Antibody replacements against a PemK/MazF family toxin

The site on this bacterial type II toxin-antitoxin PemK/MazF family toxin mixes charged and greasy chemistry. Its loops and strands carry several arginines and a glutamate beside hydrophobic side chains, so an antibody Fv that covers it must make up for the water it strips from the polar groups.

Target sequence: MTTEPGQVYLVDLGLAAKIRPMVVVSRKDANAPRALAVCAPMTTASRGSRYEIPVGRPGFLREQSFVNLQGLQSIQYHELKRMIGRLPDKEMQEVRRGLEWVFGLAGAKA

Starting Fv: VH: QVQLVQSGAEVKKPGSSVKVSCKASGGTFTKSDAHWVRQAPGQGLEWIGRIYPKDDATNYNQKFKGRATITADKSTSTAYMELSSLRSEDTAVYYCARDNEFVNLFLPYWGQGTLVTVSS VL: QIQLTQSPSSLSASVGDRVTITCSASSSVANIYWYQQKPGKAPKAWIYYTSDLASGVPSRFSGSGSGTDYTLTISSLQPEDFATYYCQQYLEHPLTFGGGTKVEIK

In silico complex, binder last:
Amino acid sequence: MTTEPGQVYLVDLGLAAKIRPMVVVSRKDANAPRALAVCAPMTTASRGSRYEIPVGRPGFLREQSFVNLQGLQSIQYHELKRMIGRLPDKEMQEVRRGLEWVFGLAGAKA
Amino acid sequence: QVQLVQSGAEVKKPGSSVKVSCKASGGTFTKSDAHWVRQAPGQGLEWIGRIYPKDDATNYNQKFKGRATITADKSTSTAYMELSSLRSEDTAVYYCARDNEFVNLFLPYWGQGTLVTVSS
Amino acid sequence: QIQLTQSPSSLSASVGDRVTITCSASSSVANIYWYQQKPGKAPKAWIYYTSDLASGVPSRFSGSGSGTDYTLTISSLQPEDFATYYCQQYLEHPLTFGGGTKVEIK
């Protein structure tokens, strides 16, 4: 399995039995050393912070949505079964800019 | 679970309008989209558009934009589709359908269909 | 808009035959959703997310595919499988269906 950034999956994260849309933010790598992708959850509940990247209302989601970069986690490939869509390149560019800021990388603006 | 009951068959003349209703019971009317899909005799399925009753947001198939109007009445849990400037090629069974509460990718719930016949 | 092309448009097969229906998208889609429709009835959701069977769908049905090419397979055709099958996408507006595949029992 090879994931691509911007792919959105419904993921069941365990004991709460809550299914959440999660967007892949890690690079495409056909030779990834582990069966893991780095993902961020999507939410309709913004707190107005720089961690929450607005992505509009993608056709596969019901309401105005945000990518919550504070919720980054690695997801096993076997949990990435229900792909529901892909974020457009424009929105993913803003997600990547947000990640640069979250990690304090060179070139990020305050 | 979700049940969708549509208004009865209609016969219309070219140039007129038709308004089809779809009453939902079971489930939560405002937490999923109402869709309209038609099927001409012997033909396939054609999506007309959808509405999200919570905020009245709509999307239409461009083929019907300007002629189709989709509305929802939350107080009666009823969605409506009005098609104006009717032509003979609008003769079809008109279905309402509803998606599920979590994602809007597919249509698990369908009404019984409403035959609209357009003839002179 | 994304066009879905189903093949064949109709087929006849015997009880017990393996039947395969194809759905080709004009551009890459995330998933394909399948519906079964019998004459005079509304469509029924049959397969979600390319391969997940709806409740009550017999295990002789399966779905597969990725990108632009998707299939619905009936491993051993039964008389009750006589119907028209439609594929559907909603990756982007408008929601589109394939043209349908009518399955007839010989």

All structures and binding changes here are computed from predicted interfaces, not measured. Numbering is sequential along each chain and follows no antibody scheme. Each mutant is made from, and compared with, the parent, meaning the best design so far.

The first mutant is heavy-chain K31Q + Y52Q, in CDR-H1 and CDR-H2. The starting Fv cannot be placed reliably on the target, so the old residues' contacts are unknown. With both glutamines in place, the Fv is predicted to bind more loosely. Its placement is also uncertain, leaving the loss unexplained.

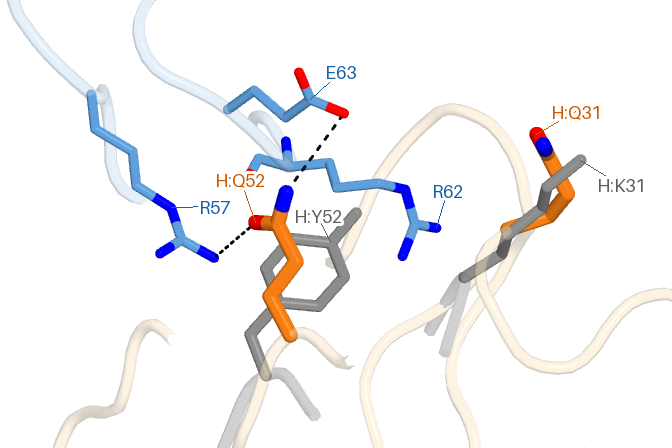
Heavy-chain K31Q + Y52Q near target R57, R62 and E63, with old side chains gray, new ones orange and target residues blue. Only one of the repeated predictions is pictured each time, with dashes for its possible hydrogen bonds; the discussion ignores those that don't recur across predictions.

Heavy-chain A57Q + light-chain Y90L changes CDR-H2 and CDR-L3, again at residues with no known partners. In silico, affinity declines relative to the parent. No trustworthy structure emerges to suggest why.

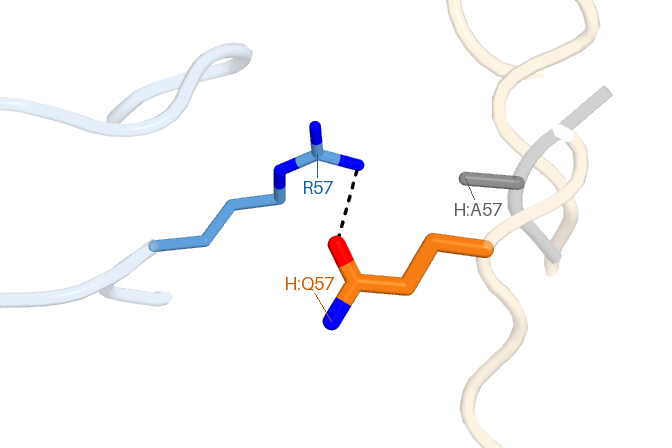
Heavy-chain A57Q beside target R57.

Heavy-chain S32A + N100P + N104Q alters three polar residues of unknown role in CDR-H1 and CDR-H3. When these are introduced, the modelled complex is weaker. Proline restricts a loop's backbone, but with the binding mode unresolved it cannot be singled out.

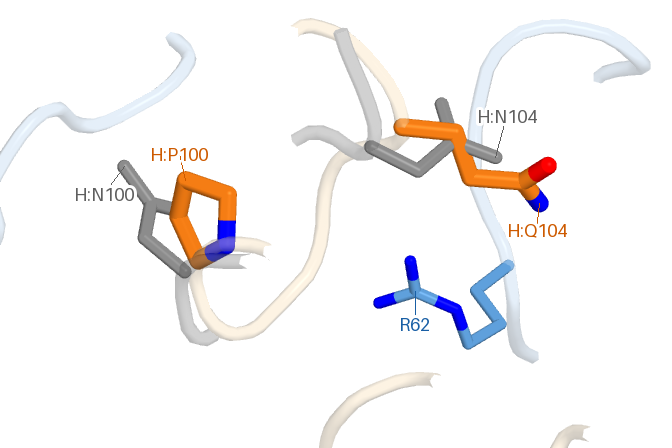
Heavy-chain N100P + N104Q near target R62, with the parent laid onto the mutant's pose.

Heavy-chain V103L + L105H, in CDR-H3, comes with light-chain D52S in CDR-L2, and none of the old residues has assignable contacts. Predicted binding improves greatly, and this mutant becomes the parent. The Fv now has a defined pose. Heavy-chain H105 rests on target G59 and hydrogen-bonds to its backbone, heavy-chain L103 grazes target R62, and light-chain S52 just reaches target R82. The gain cannot be assigned to any one replacement.

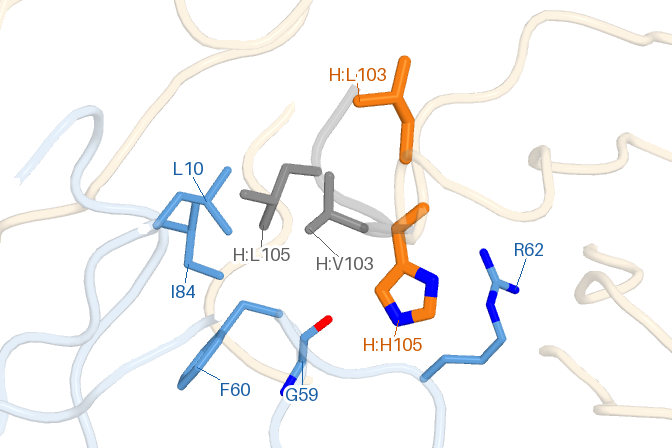
Heavy-chain V103L + L105H with target L10, G59, F60, R62 and I84.

Heavy-chain H105L + light-chain Y90R removes that histidine and a tyrosine that lies against target F60 and I84, hydrogen-bonding to the I84 backbone. Applied to the parent, the pair favors binding in the model and is carried forward. Heavy-chain L105 now covers target F60, L61 and R62, while light-chain R90 pairs backbone to backbone with target F60.

Elsewhere in the heavy chain, L103 reaches target L10 and N104 loses its bond to target G59. Target R62 trades salt bridges with heavy-chain D33 and D99 for hydrogen bonds to the backbones of heavy-chain K31 and F102. Better hydrophobic burial may outweigh the lost bonds, although the starting Fv also has heavy-chain L105, so that leucine alone is not enough.

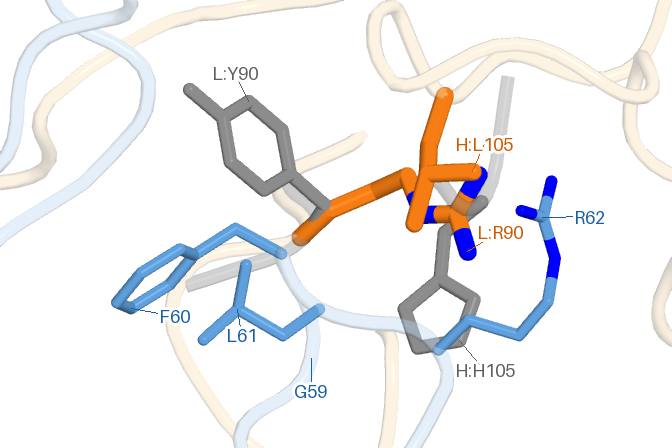
Heavy-chain H105L + light-chain Y90R against target G59 through R62, with the parent laid onto the mutant's pose.

Heavy-chain S32N + L103G replaces a serine that brushes target R62 and a leucine nestled against target L10 and I19. With these changes, the Fv is expected to bind far more loosely. Both new residues only skim target R62. That arginine swaps a backbone partner, heavy-chain N100 for E101, and heavy-chain L105 leaves target F60 and L61. Losing the leucine plausibly costs CDR-H3 a hydrophobic anchor, though the asparagine may contribute.

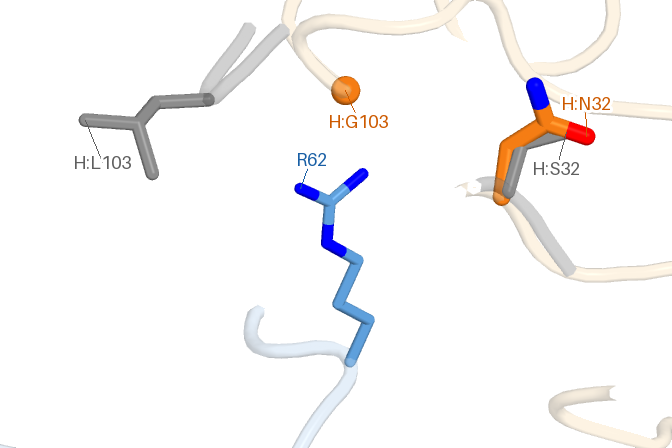
Heavy-chain S32N + L103G near target R62, with the parent superimposed on the mutant's pose.

In heavy-chain Y52E + light-chain L91I, the outgoing tyrosine leans on target R62 and E63. The leucine contacts target F60, G85 and R86 and shares a backbone hydrogen bond with G59. Computed affinity falls sharply, and the Fv can no longer be placed reliably. Lost aromatic packing or a poor fit of the beta-branched isoleucine could be responsible.

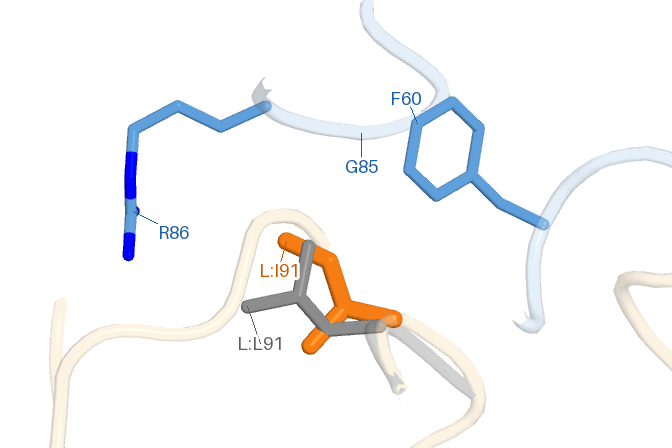
Light-chain L91I with target F60, G85 and R86, the mutant laid onto the parent's pose.

Light-chain Y48D + H93Y changes a framework tyrosine at the fringe of target R82 and a histidine that sits on target G59 and hydrogen-bonds to the R57 backbone. The predicted complex is much weaker, with no dependable pose. Tyrosine may be too long to reproduce the histidine's bond, but the new framework charge could also matter.

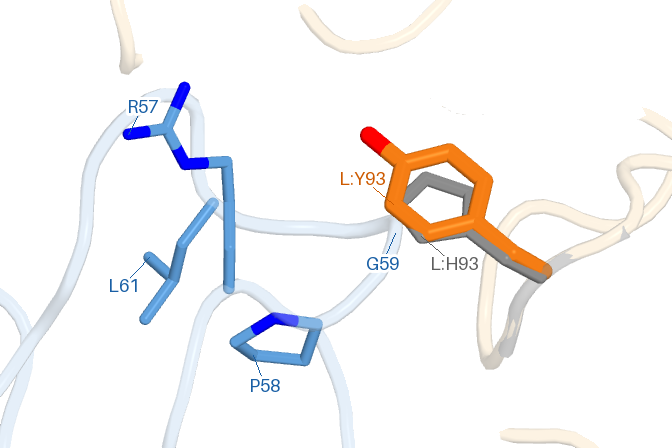
Light-chain H93Y beside target R57, P58, G59 and L61.

Heavy-chain Y52T is combined with light-chain S52R + R90G. The old residues respectively contact target R62 and E63, hydrogen-bond to target R82, and pair with the target F60 backbone. Modelled binding deteriorates greatly, and the new contacts are uncertain. A missing ring, repulsion from target R82 and a floppier CDR-L3 are all possible causes.

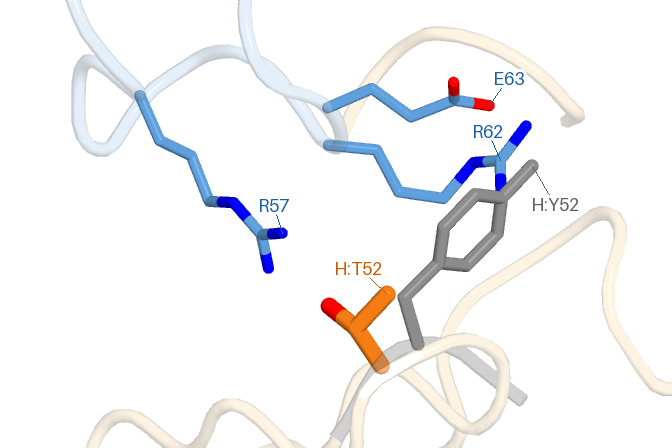
Heavy-chain Y52T near target R57, R62 and E63.

Heavy-chain L103E + light-chain S52K puts charges in place of the leucine on target L10 and I19 and the serine bonded to target R82. The pair strongly disfavors predicted binding. The glutamate finds no lasting partner, and the lysine sits close to the positive target R82. Both look mismatched, one to a greasy patch and the other to a like charge.

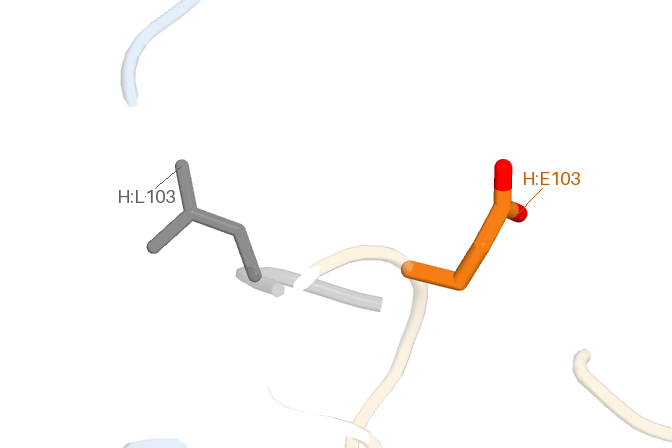
Heavy-chain L103E, with the parent laid onto the mutant's pose and no target residue close enough to draw.

Heavy-chain L103I + light-chain H93L changes the same leucine and the histidine that meets target R57 and G59. With both in place, the Fv is predicted to bind much more loosely, and its position becomes uncertain. Leucine cannot make the histidine's side-chain hydrogen bond, and isoleucine branches differently from leucine; either might explain the drop.

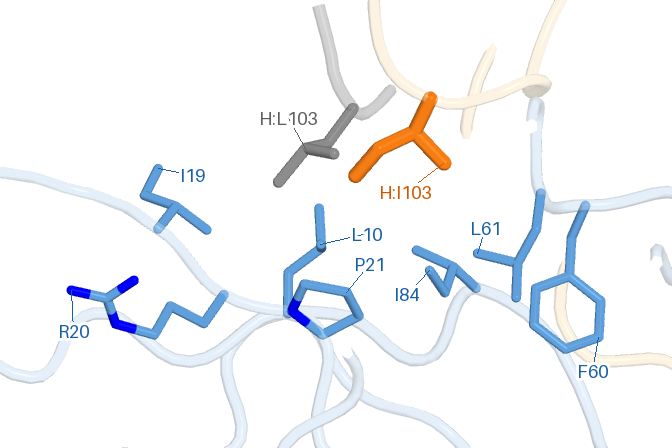
Heavy-chain L103I among target L10, I19, P21, F60, L61 and I84.

Light-chain S52Y + R90N replaces residues that hydrogen-bond to target R82 and the target F60 backbone. In silico, affinity declines steeply. The tyrosine lies against target R82, and the asparagine keeps the backbone bond while touching target G59 and F60. Light-chain N31 and Y49 gain bonds to target R82, whereas heavy-chain K31 loses its bond to target R62. These contacts do not account for so large a loss.

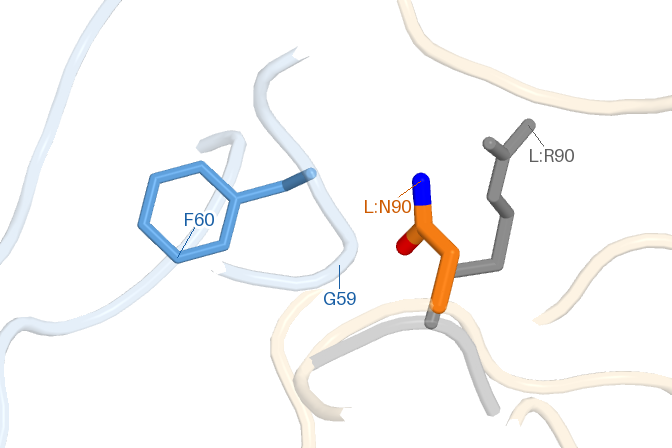
Light-chain R90N beside target G59 and F60.

Heavy-chain Y52F + F102G alters the tyrosine on target R62 and E63 and a phenylalanine that bonds to R62 through its backbone. When the pair is introduced, the modelled complex is tighter, and this mutant becomes the parent. Heavy-chain F52 keeps the packing, G102 keeps the backbone bond, and N104 gains a hydrogen bond to target R82. The tyrosine's hydroxyl and the old phenylalanine's ring seem dispensable, and glycine may let CDR-H3 settle, though neither replacement is tested alone.

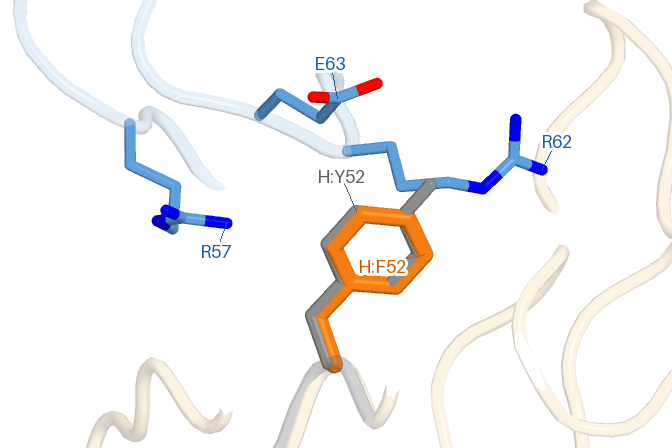
Heavy-chain Y52F near target R57, R62 and E63.

Heavy-chain G102W + light-chain Y48Q replaces that backbone-bonded glycine and the tyrosine grazing target R82. Computed binding deteriorates sharply. The tryptophan spreads over target P21, T43, T44, L61 and R62, while the glutamine has no consistent contact. In the heavy chain, R50 gains a bond to the target R62 backbone, but L103 shifts from target I19 to P21, N104 releases target R82, and L105 leaves target R62. The bulky ring probably displaces its neighbors in the loop.

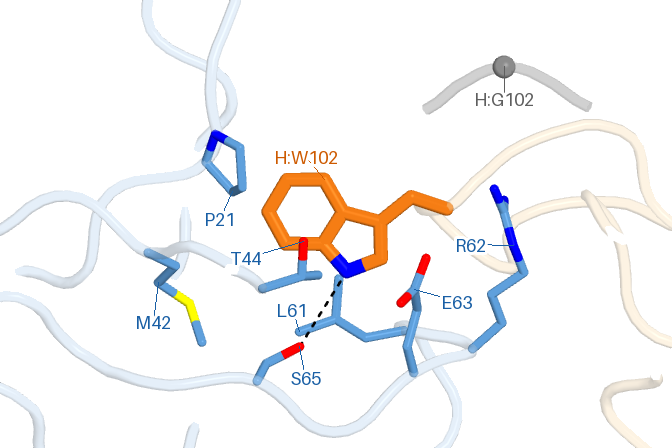
Heavy-chain G102W among target P21, T44, L61 and R62, with the parent laid onto the mutant's pose.

Heavy-chain F52D + light-chain R90Y exchanges the ring on target R62 and E63 and the arginine paired with the target F60 backbone. Applied to the parent, it strongly disfavors binding in the model. Heavy-chain D52 and D33 form salt bridges with target R62, and light-chain Y90 keeps the backbone pairing and touches target G59. However, hydrogen bonds vanish between heavy-chain G102 and target R62, heavy-chain N104 and target R82, and light-chain S28 and target R86. The salt bridges apparently fail to repay the lost packing and bonds.

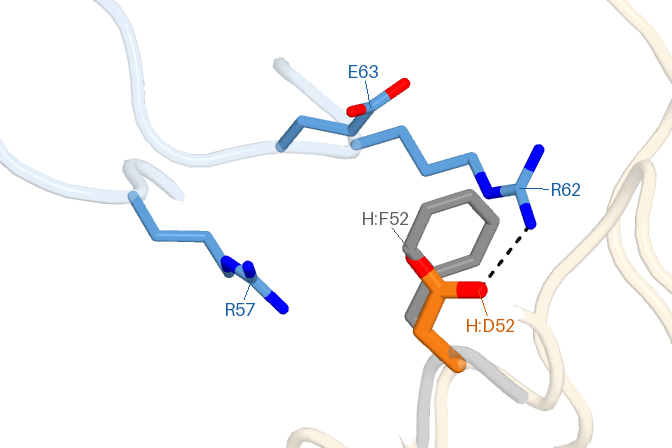
Heavy-chain F52D near target R57, R62 and E63.

The best design overall carries heavy-chain Y52F + F102G + V103L and light-chain D52S + Y90R. It has a confidently modelled interface and is predicted to bind far better than the start.

Final Fv: VH: QVQLVQSGAEVKKPGSSVKVSCKASGGTFTKSDAHWVRQAPGQGLEWIGRIFPKDDATNYNQKFKGRATITADKSTSTAYMELSSLRSEDTAVYYCARDNEGLNLFLPYWGQGTLVTVSS VL: QIQLTQSPSSLSASVGDRVTITCSASSSVANIYWYQQKPGKAPKAWIYYTSSLASGVPSRFSGSGSGTDYTLTISSLQPEDFATYYCQQRLEHPLTFGGGTKVEIK

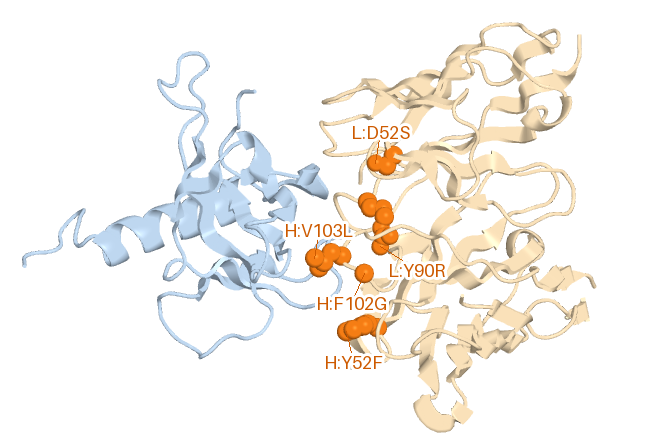
The final complex, with the target pale blue, the Fv pale orange and side chains that differ from the start as orange spheres.

The predictions favor a binder that surrounds target R62 with backbone hydrogen bonds, here from heavy-chain K31, N100, E101 and G102, and sets an aromatic ring against it at heavy-chain 52. They favor a glycine at heavy-chain 102 and leucines at 103 and 105, the latter two covering target I19, F60 and L61. Alongside, heavy-chain K54 and D55 form salt bridges with target E63 and R57.

In the light chain, the preferred set is R90, L91 and H93, which hydrogen-bond to the target backbone at F60, G59 and R57, although the contacts do not explain the preference for arginine. Small neutral polar residues, light-chain S52 and heavy-chain N104, suit target R82.

Every mutant combines replacements, so single-position preferences remain inferences. With that caution, the predictions argue against removing the ring at heavy-chain 52, putting tryptophan at heavy-chain 102, shrinking, charging or rebranching heavy-chain L103, and placing positive charge beside target R82. Extra salt bridges or packing seem not to help when they disturb the contacts already in place.